# Reading a nanobody interface on Importin-4

The target is Importin-4 from Clupeocephala, a nuclear import receptor, and the sequence used here may cover only one domain of it.

Target sequence: MTEELELILSQLTQPDNAVIQQATVQLKQAFKDPAIIPALCAVMSGSQNPQIRQSAAVMLRLRVKKHWKKINPNDRESLKTVVLQAFMQETEHTVQHSLSQLCAMMVKHETPDRWPDLLQLLNQATKSSNPHDRQVGLCC

Starting nanobody: EVQLVESGGGLVQAGGSLGLSCSASGLDIRYYFMGWYRQAPGKQREFVARILPGDFTEYADTVKGRFTISRDNAKNTVYLQMNSLKPEDTAVYYCSSRRGRSPTYWGQGTLVTVSS

Structure prediction before any mutation:
């Protein structure tokens, strides 16, 4: 599913309306599969194209906003881990911004003490001399 | 230096079970996409299973319900439990690791033969 999802997201960036319409239909079908969440995580972390990584982060944020309580509790914990790792690895400013919005949406559903790894990251990031690390600390 | 070393391959009868291990060195598997791929004689290498940071899993449709990927972070080892084996599961199984957008690292493979 991960490879198919990357292709669909690439097609959504095309200027051809027929291509966009078909990709939109395929994306709606892909979102019916529970494997969409790990696939979005894989694309968000691993795509070579920053626009595709950004799109995956946006789509994951929308899923979290609308369906958080429908996500299995173990999968919620897994999602926290993956999103935090993706945010720490990301170097493109536009993708960093989208990942910070995703983190913020997840924090809205959680109390701070239920995400201790985020608290530890924020503490370390505010002390870093690296501007990217300090930006990570400010997102929350 | 990154090294991935597969073990646990062998000969098993159809319907049987086999567990594979991938011991990693030079990286911390907690931060990597760890996976299993397989290559049957005369075929291209195909995806079998992957485990993401935070233990999300993904499976190829041909193995879903029969195979389970897992990891032990303390031993820096990834496992593939293969149940209800079929002759078409016969292949060399490769462990893989990838972090973000970096190139994939591969092990040397372990042979699994499923006899009818």
């Amino acid at each position: 599913m991960t490879e198919e999802l990357e292709l669909i997201l690439s097609q959504l960036t095309q200027p051809d309306n027929a291509v966009i319409q078909q990709a939109t239909v395929q994306l709606k079908q892909a979102f019916k599969d529970p494997a969409i969440i790990p696939a979005l995580c894989a694309v968000m972390s691993g795509s070579q194209n920053p626009q595709i990584r950004q799109s995956a982060a946006v789509m994951l944020r929308l899923r979290v906003k609308k369906h958080w309580k429908k996500i299995n509790p173990n999968d919620r914990e897994s999602l926290k881990t993956v999103v935090l790792q993706a945010f720490m690895q990301e170097t493109e400013h536009t993708v960093q911004h989208s990942l910070s919005q995703l983190c913020a949406m997840m924090v809205k559903h959680e109390t701070p003490d239920r995400w201790p790894d985020l608290l530890q990251l924020l503490n370390q990031a505010t002390k870093s001399s690296n501007p990217h690390d300090r930006q990570v600390g400010l997102c929350c | 230096e990154v090294q991935l070393v597969e073990s646990g391959g062998g000969l098993v009868q159809a319907g049987g079970s086999l567990g594979l291990s991938c011991s990693a060195s030079g990286l911390d598997i907690r931060y990597y996409f760890m996976g299993w791929y397989r290559q049957a004689p005369g075929k291209q290498r195909e995806f079998v299973a992957r485990i993401l940071p935070g233990d999300f899993t993904e499976y190829a449709d041909t193995v879903k319900g029969r195979f389970t990927i897992s990891r032990d972070n303390a031993k820096n080892t990834v496992y593939l439990q293969m149940n209800s084996l079929k002759p078409e599961d016969t292949a060399v199984y490769y462990c893989s690791s990838r972090r973000g957008r970096s190139p994939t690292y591969w092990g040397q493979g372990t042979l699994v033969t499923v006899s009818s």

Numbering runs sequentially along each chain and follows no antibody scheme. All structures and binding effects here are computed estimates that experiments would have to confirm.

The site is mostly helical. It includes the acidic N-terminus (M1 to E6), a largely nonpolar patch (I37, P38, C41, A42, L79, V82) bordered by D75 and S78, and a polar region formed by S45 to Q48, R53 and Q85 to T91.

In the starting binder, CDR1 rests Y31 on target Q85 and F33 on target A42 and S45. CDR2 places F56 on the nonpolar patch and R50 and E58 at the N-terminus, while CDR3 extends R101 into the polar region. Each variant carries substitutions in the binder and is compared with the template, the best design so far.

## 1. P53F and D55G

Variant P53F/D55G is predicted to be strongly affinity-lowering. In the template, CDR2 residue P53 lies against target Q85, and D55 only grazes target S78. The variant has no reliable pose, so its contacts are unknown. Removing a rigid proline while adding a flexible glycine may loosen the loop.

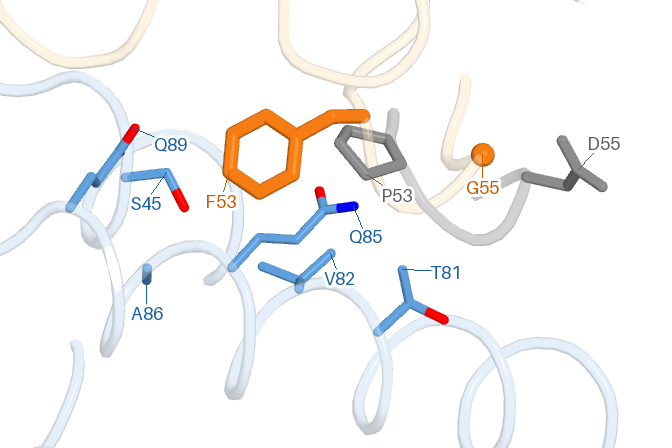
P53F and D55G near target V82 and Q85, with old side chains gray, new ones orange and target residues blue. Here and below, any dashes link polar atoms that lie close in one sampled model; the description keeps to bonds found in a majority of the models.

## 2. F56S and E58H

After F56S and E58H, the binder is expected to show a large loss in affinity, and it cannot be placed with confidence. Serine is too small and polar to replace F56 over target I37, P38, C41, L79 and V82. Histidine may also fail to reproduce the hydrogen bonds from E58 to target M1 and T2.

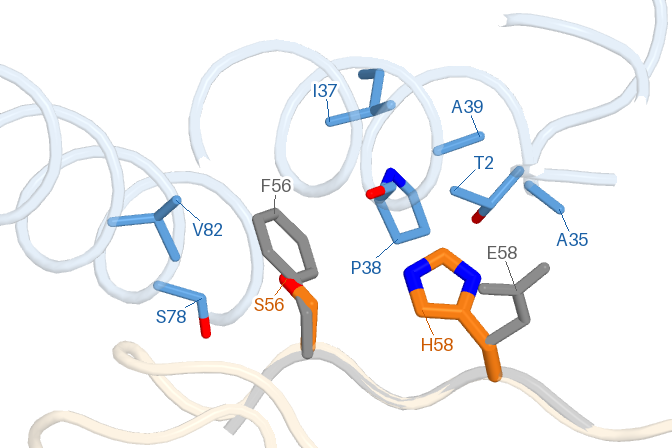
F56S and E58H laid onto the template's pose, near target T2, I37 and P38.

## 3. F56T, E58F and R101N

If F56T, E58F and R101N were made, predicted binding would be severely compromised. No dependable pose emerges. Threonine offers the nonpolar patch little surface, and phenylalanine lacks the hydrogen-bonding carboxylate of E58. Asparagine cannot keep the salt bridge from R101 to target E90, although the share of each change is unknown.

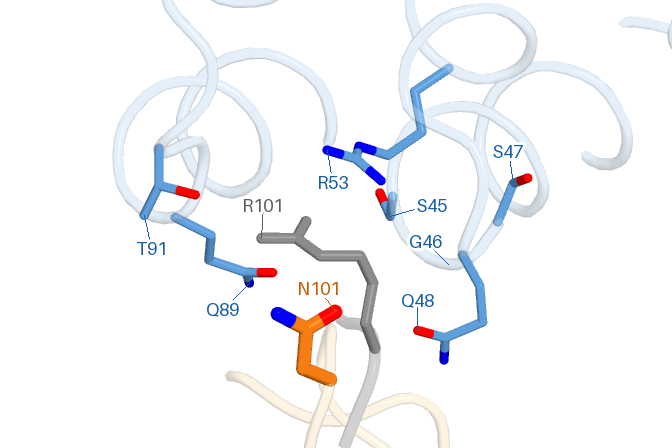
R101N laid onto the template's pose, near target Q48 and R53.

## 4. P53I and D55T

Together, P53I and D55T make the binder bind worse in the model. I53 packs against target T81 and V82, where proline met Q85. The backbone hydrogen bond to target S78 passes from binder G54 to T55. These exchanges do not clearly explain the loss, though proline may help hold the loop's shape.

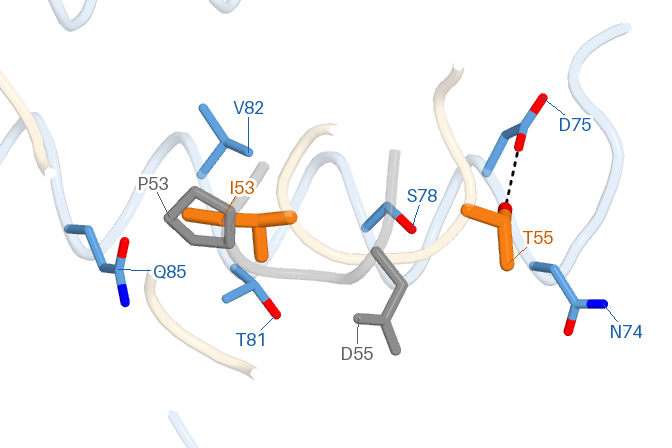
P53I and D55T near target S78, T81 and V82.

## 5. T57N, G100S and R101G

The T57N/G100S/R101G variant is a weaker predicted binder than the template. N57 gives up a faint contact with target P38. In CDR3, S100 gains a backbone hydrogen bond with target S45 and packs on G46 and R53, while G101 retains only its backbone bond to target Q48.

Elsewhere, binder F33 and L52 gain packing, but R50 loses its hydrogen bond to target T2. The gains apparently fail to cover the losses.

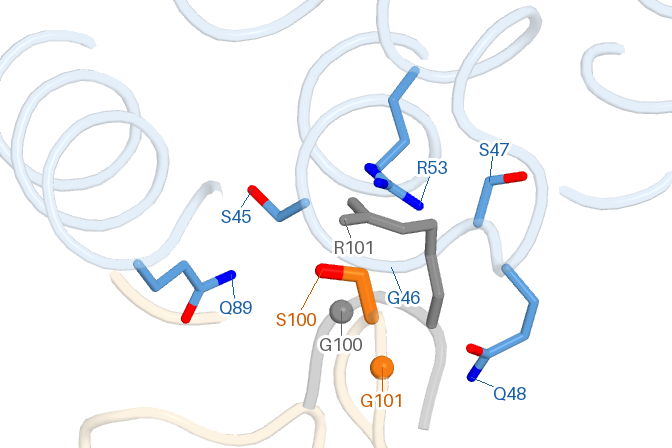
G100S and R101G near target S45, Q48 and R53, with the old binder laid onto the new pose.

## 6. R50F, T57D and R101I

What R50F, T57D and R101I do, by prediction, is sharply reduce binding, leaving the pose uncertain. Binder R50 hydrogen-bonds to target T2 and pairs with E3, and phenylalanine can do neither. Losing two arginines and adding an aspartate also makes the binder more negative, which may not suit a site containing E3, E6 and E90.

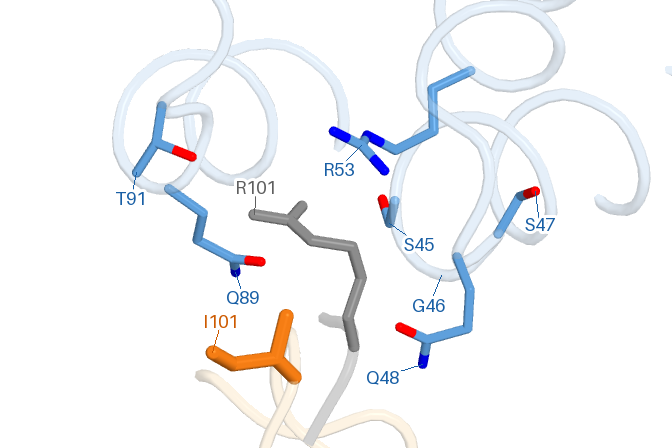
R101I laid onto the template's pose, near target Q48 and R53.

## 7. R99N and R101Y

Variant R99N/R101Y is modelled as strongly affinity-lowering, with no trustworthy pose. Binder R99 only brushes target Q85 and Q89, whereas R101 lies along target G46 to Q48 and reaches E90. A stiff tyrosine ring may fit poorly where the flexible arginine runs.

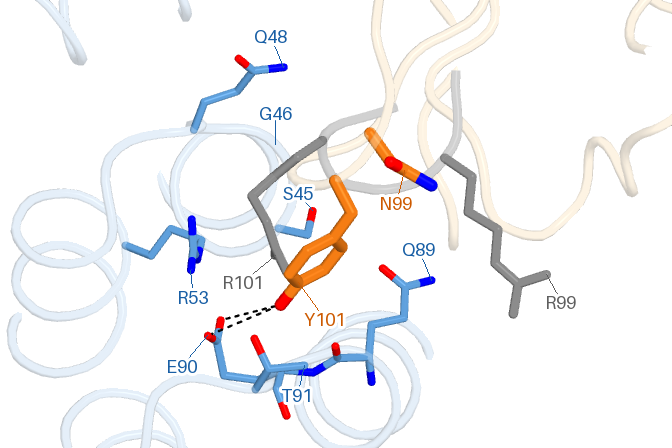
R99N and R101Y near target Q48, Q89 and E90.

## 8. G54E, E58V and R98Y

After G54E, E58V and R98Y, predicted affinity falls far below the template's, and the pose is unresolved. Binder G54 bonds to target S78 through its backbone, and a side chain there could strain the turn. Valine cannot supply the side-chain hydrogen bonds of E58. R98 has only a glancing contact with target G46, which says little about tyrosine's effect.

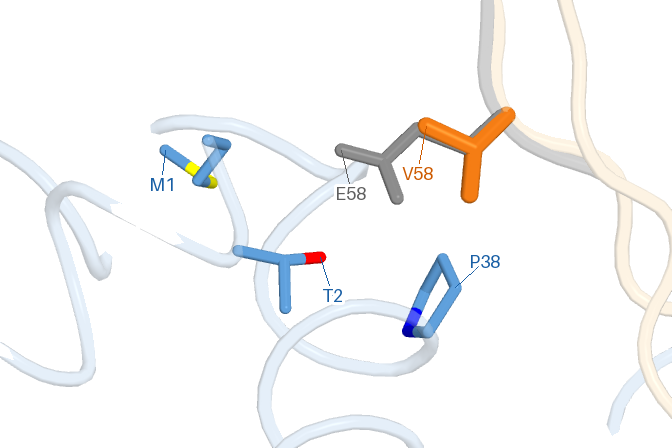
E58V laid onto the template's pose, near target M1, T2 and P38.

## 9. D55A and R101H

If D55A and R101H were made, predicted binding would be greatly improved. A55 takes over the backbone hydrogen bond to target S78 from G54, and binder L52 gains packing on target C41 and A42. H101 loses the E90 salt bridge but keeps the backbone bond to target Q48 and adds one with S45.

A mostly neutral histidine can pack against target R53 without the repulsion that arginine brings. That relief may help, but earlier variants that removed this charge lost, so it is not sufficient, and D55A may share the credit. This variant becomes the template.

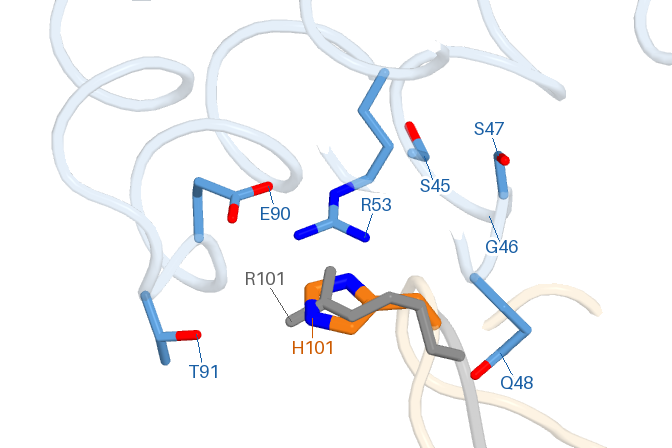
R101H near target S45, Q48, R53 and E90.

## 10. R98Y and R99L

In the model, R98Y and R99L make the binder bind much worse, with no convincing pose. In the new template, R98 hydrogen-bonds to the backbone of target G46, and R99 lies against target Q89. Replacing two flexible cations with more hydrophobic residues probably suits this polar surface poorly.

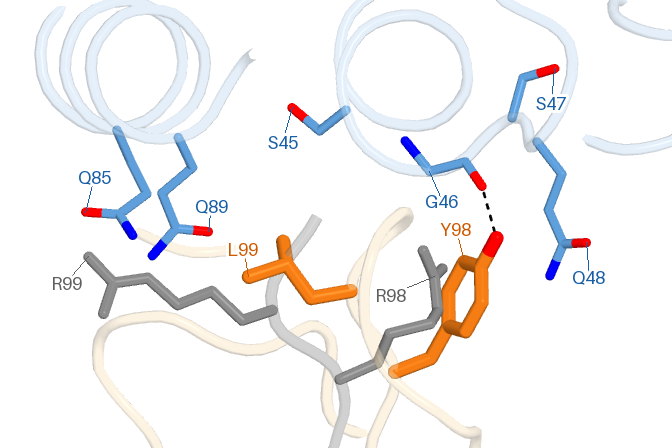
R98Y and R99L near target G46 and Q89.

## 11. F33E, R99K and G100A

The F33E/R99K/G100A variant is a stronger predicted binder than the template. E33 gives up the ring's packing on target A42 and S45, keeping just a light touch on A42. K99 stays on target Q89 and adds a backbone hydrogen bond to Q48. A100 packs on target R53 and moves its backbone bond from Q89 to S45, a partner that H101 releases.

Binder R98 trades its bond to target G46 for one to the A42 backbone and gains a salt bridge with E6. The benefit may come from this reseating of CDR3, although no substitution is isolated. All three are carried into the template.

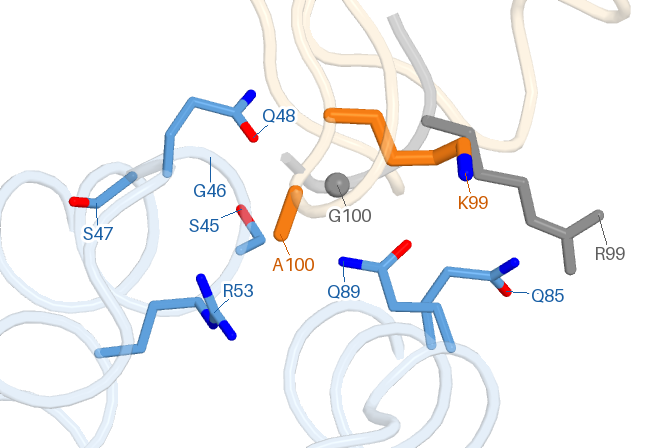
R99K and G100A near target S45, Q48, R53 and Q89.

## 12. L52W, P53L and A100V

The expected effect of L52W, P53L and A100V is to reduce binding greatly, and no firm pose is found. Binder L52 sits on target C41 and A42, and A100 lies close against target S45 and R53. Tryptophan and branched valine may crowd these spots, while P53L again removes the CDR2 proline.

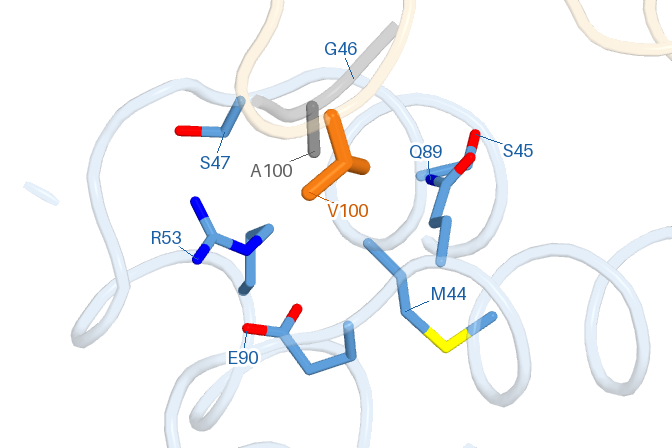
A100V laid onto the template's pose, near target S45 and R53.

## 13. A55Y, F56W and S102D

Variant A55Y/F56W/S102D is predicted to be affinity-lowering. Y55 replaces the backbone bond to target S78 with hydrogen bonds to N74 and D75. W56 keeps the phenylalanine's contacts, adds target V82 and also bonds to D75. D102, like serine, bonds to target Q48 through its backbone.

However, binder R50 loses its hydrogen bond to target T2, and H101 its bond to Q48. The larger rings may shift the binder, so that local gains cost contacts elsewhere.

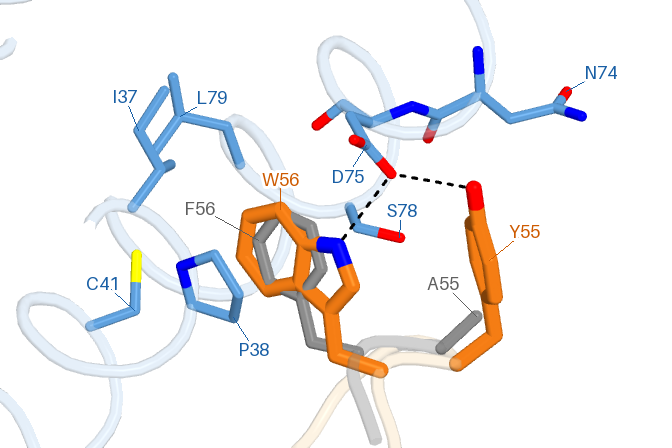
A55Y and F56W near target P38, N74, D75 and S78.

## 14. F56H and H101Y

After F56H and H101Y, the binder shows a large computed loss in affinity and has no credible pose. Histidine brings a polar ring to the target's nonpolar patch. In this template, H101 packs against and hydrogen-bonds to target E90 and T91, an arrangement that the longer tyrosine may not fit.

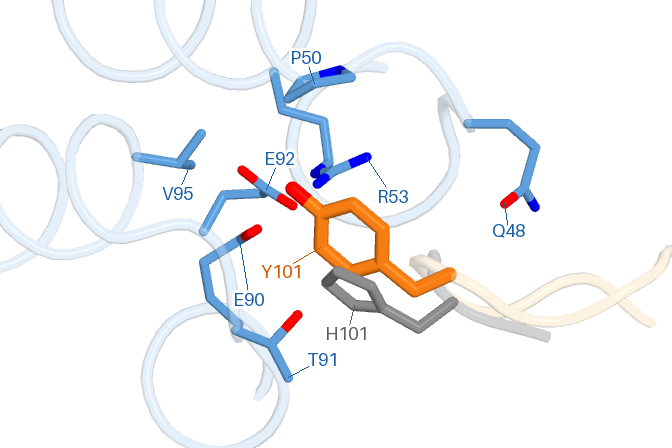
H101Y laid onto the template's pose, near target Q48, E90 and T91.

## 15. K99R, H101P and S102R

If K99R, H101P and S102R were made, predicted binding would be about unchanged. R99 stays on target Q89 but loses the backbone bond to Q48, which R102 still makes. P101 gives up histidine's hydrogen bonds, and binder R98 loses its salt bridge to target E6. Binder A100 gains a backbone bond to target Q89. These contacts do not readily explain the tie, and the template is retained.

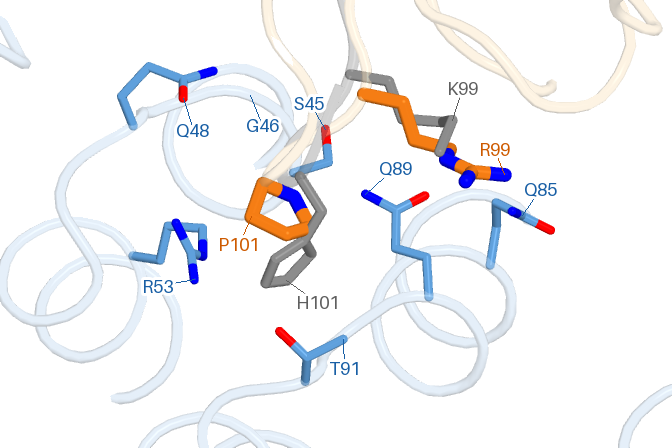
K99R and H101P near target Q48, Q89 and T91.

## What the predictions favor

The best design is variant 11, which carries F33E, D55A, R99K, G100A and R101H. It has a confidently modelled interface and is predicted to bind far better than the starting nanobody.

Final sequence: EVQLVESGGGLVQAGGSLGLSCSASGLDIRYYEMGWYRQAPGKQREFVARILPGAFTEYADTVKGRFTISRDNAKNTVYLQMNSLKPEDTAVYYCSSRKAHSPTYWGQGTLVTVSS

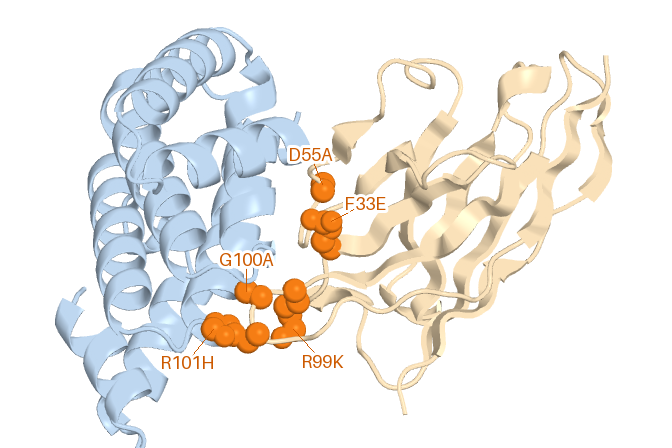
The final complex, with the target pale blue, the binder pale orange and side chains that differ from the start as orange spheres.

Every variant combines substitutions, so preferences at single positions remain inferences. In CDR2, the predictions favor phenylalanine at 56 on the target's nonpolar patch, with leucine at 52 beside it and a small alanine at 55 near target S78. They also favor keeping R50 and E58 as charged, hydrogen-bonding partners for the target's N-terminus.

In CDR3, they favor arginine at 98 facing target E6, lysine or arginine at 99 along target Q89, and alanine at 100 against target S45 and R53. Histidine at 101 suits target E90 and T91, though a variant with proline ties. Backbone hydrogen bonds to target S45 and Q48 appear to seat this loop.

The changes to avoid are those seen in losing variants: small or polar residues at binder position 56, replacement of P53 or E58, hydrophobic residues in place of R50 or R98, and added bulk such as W52, Y55, W56, V100 or Y101.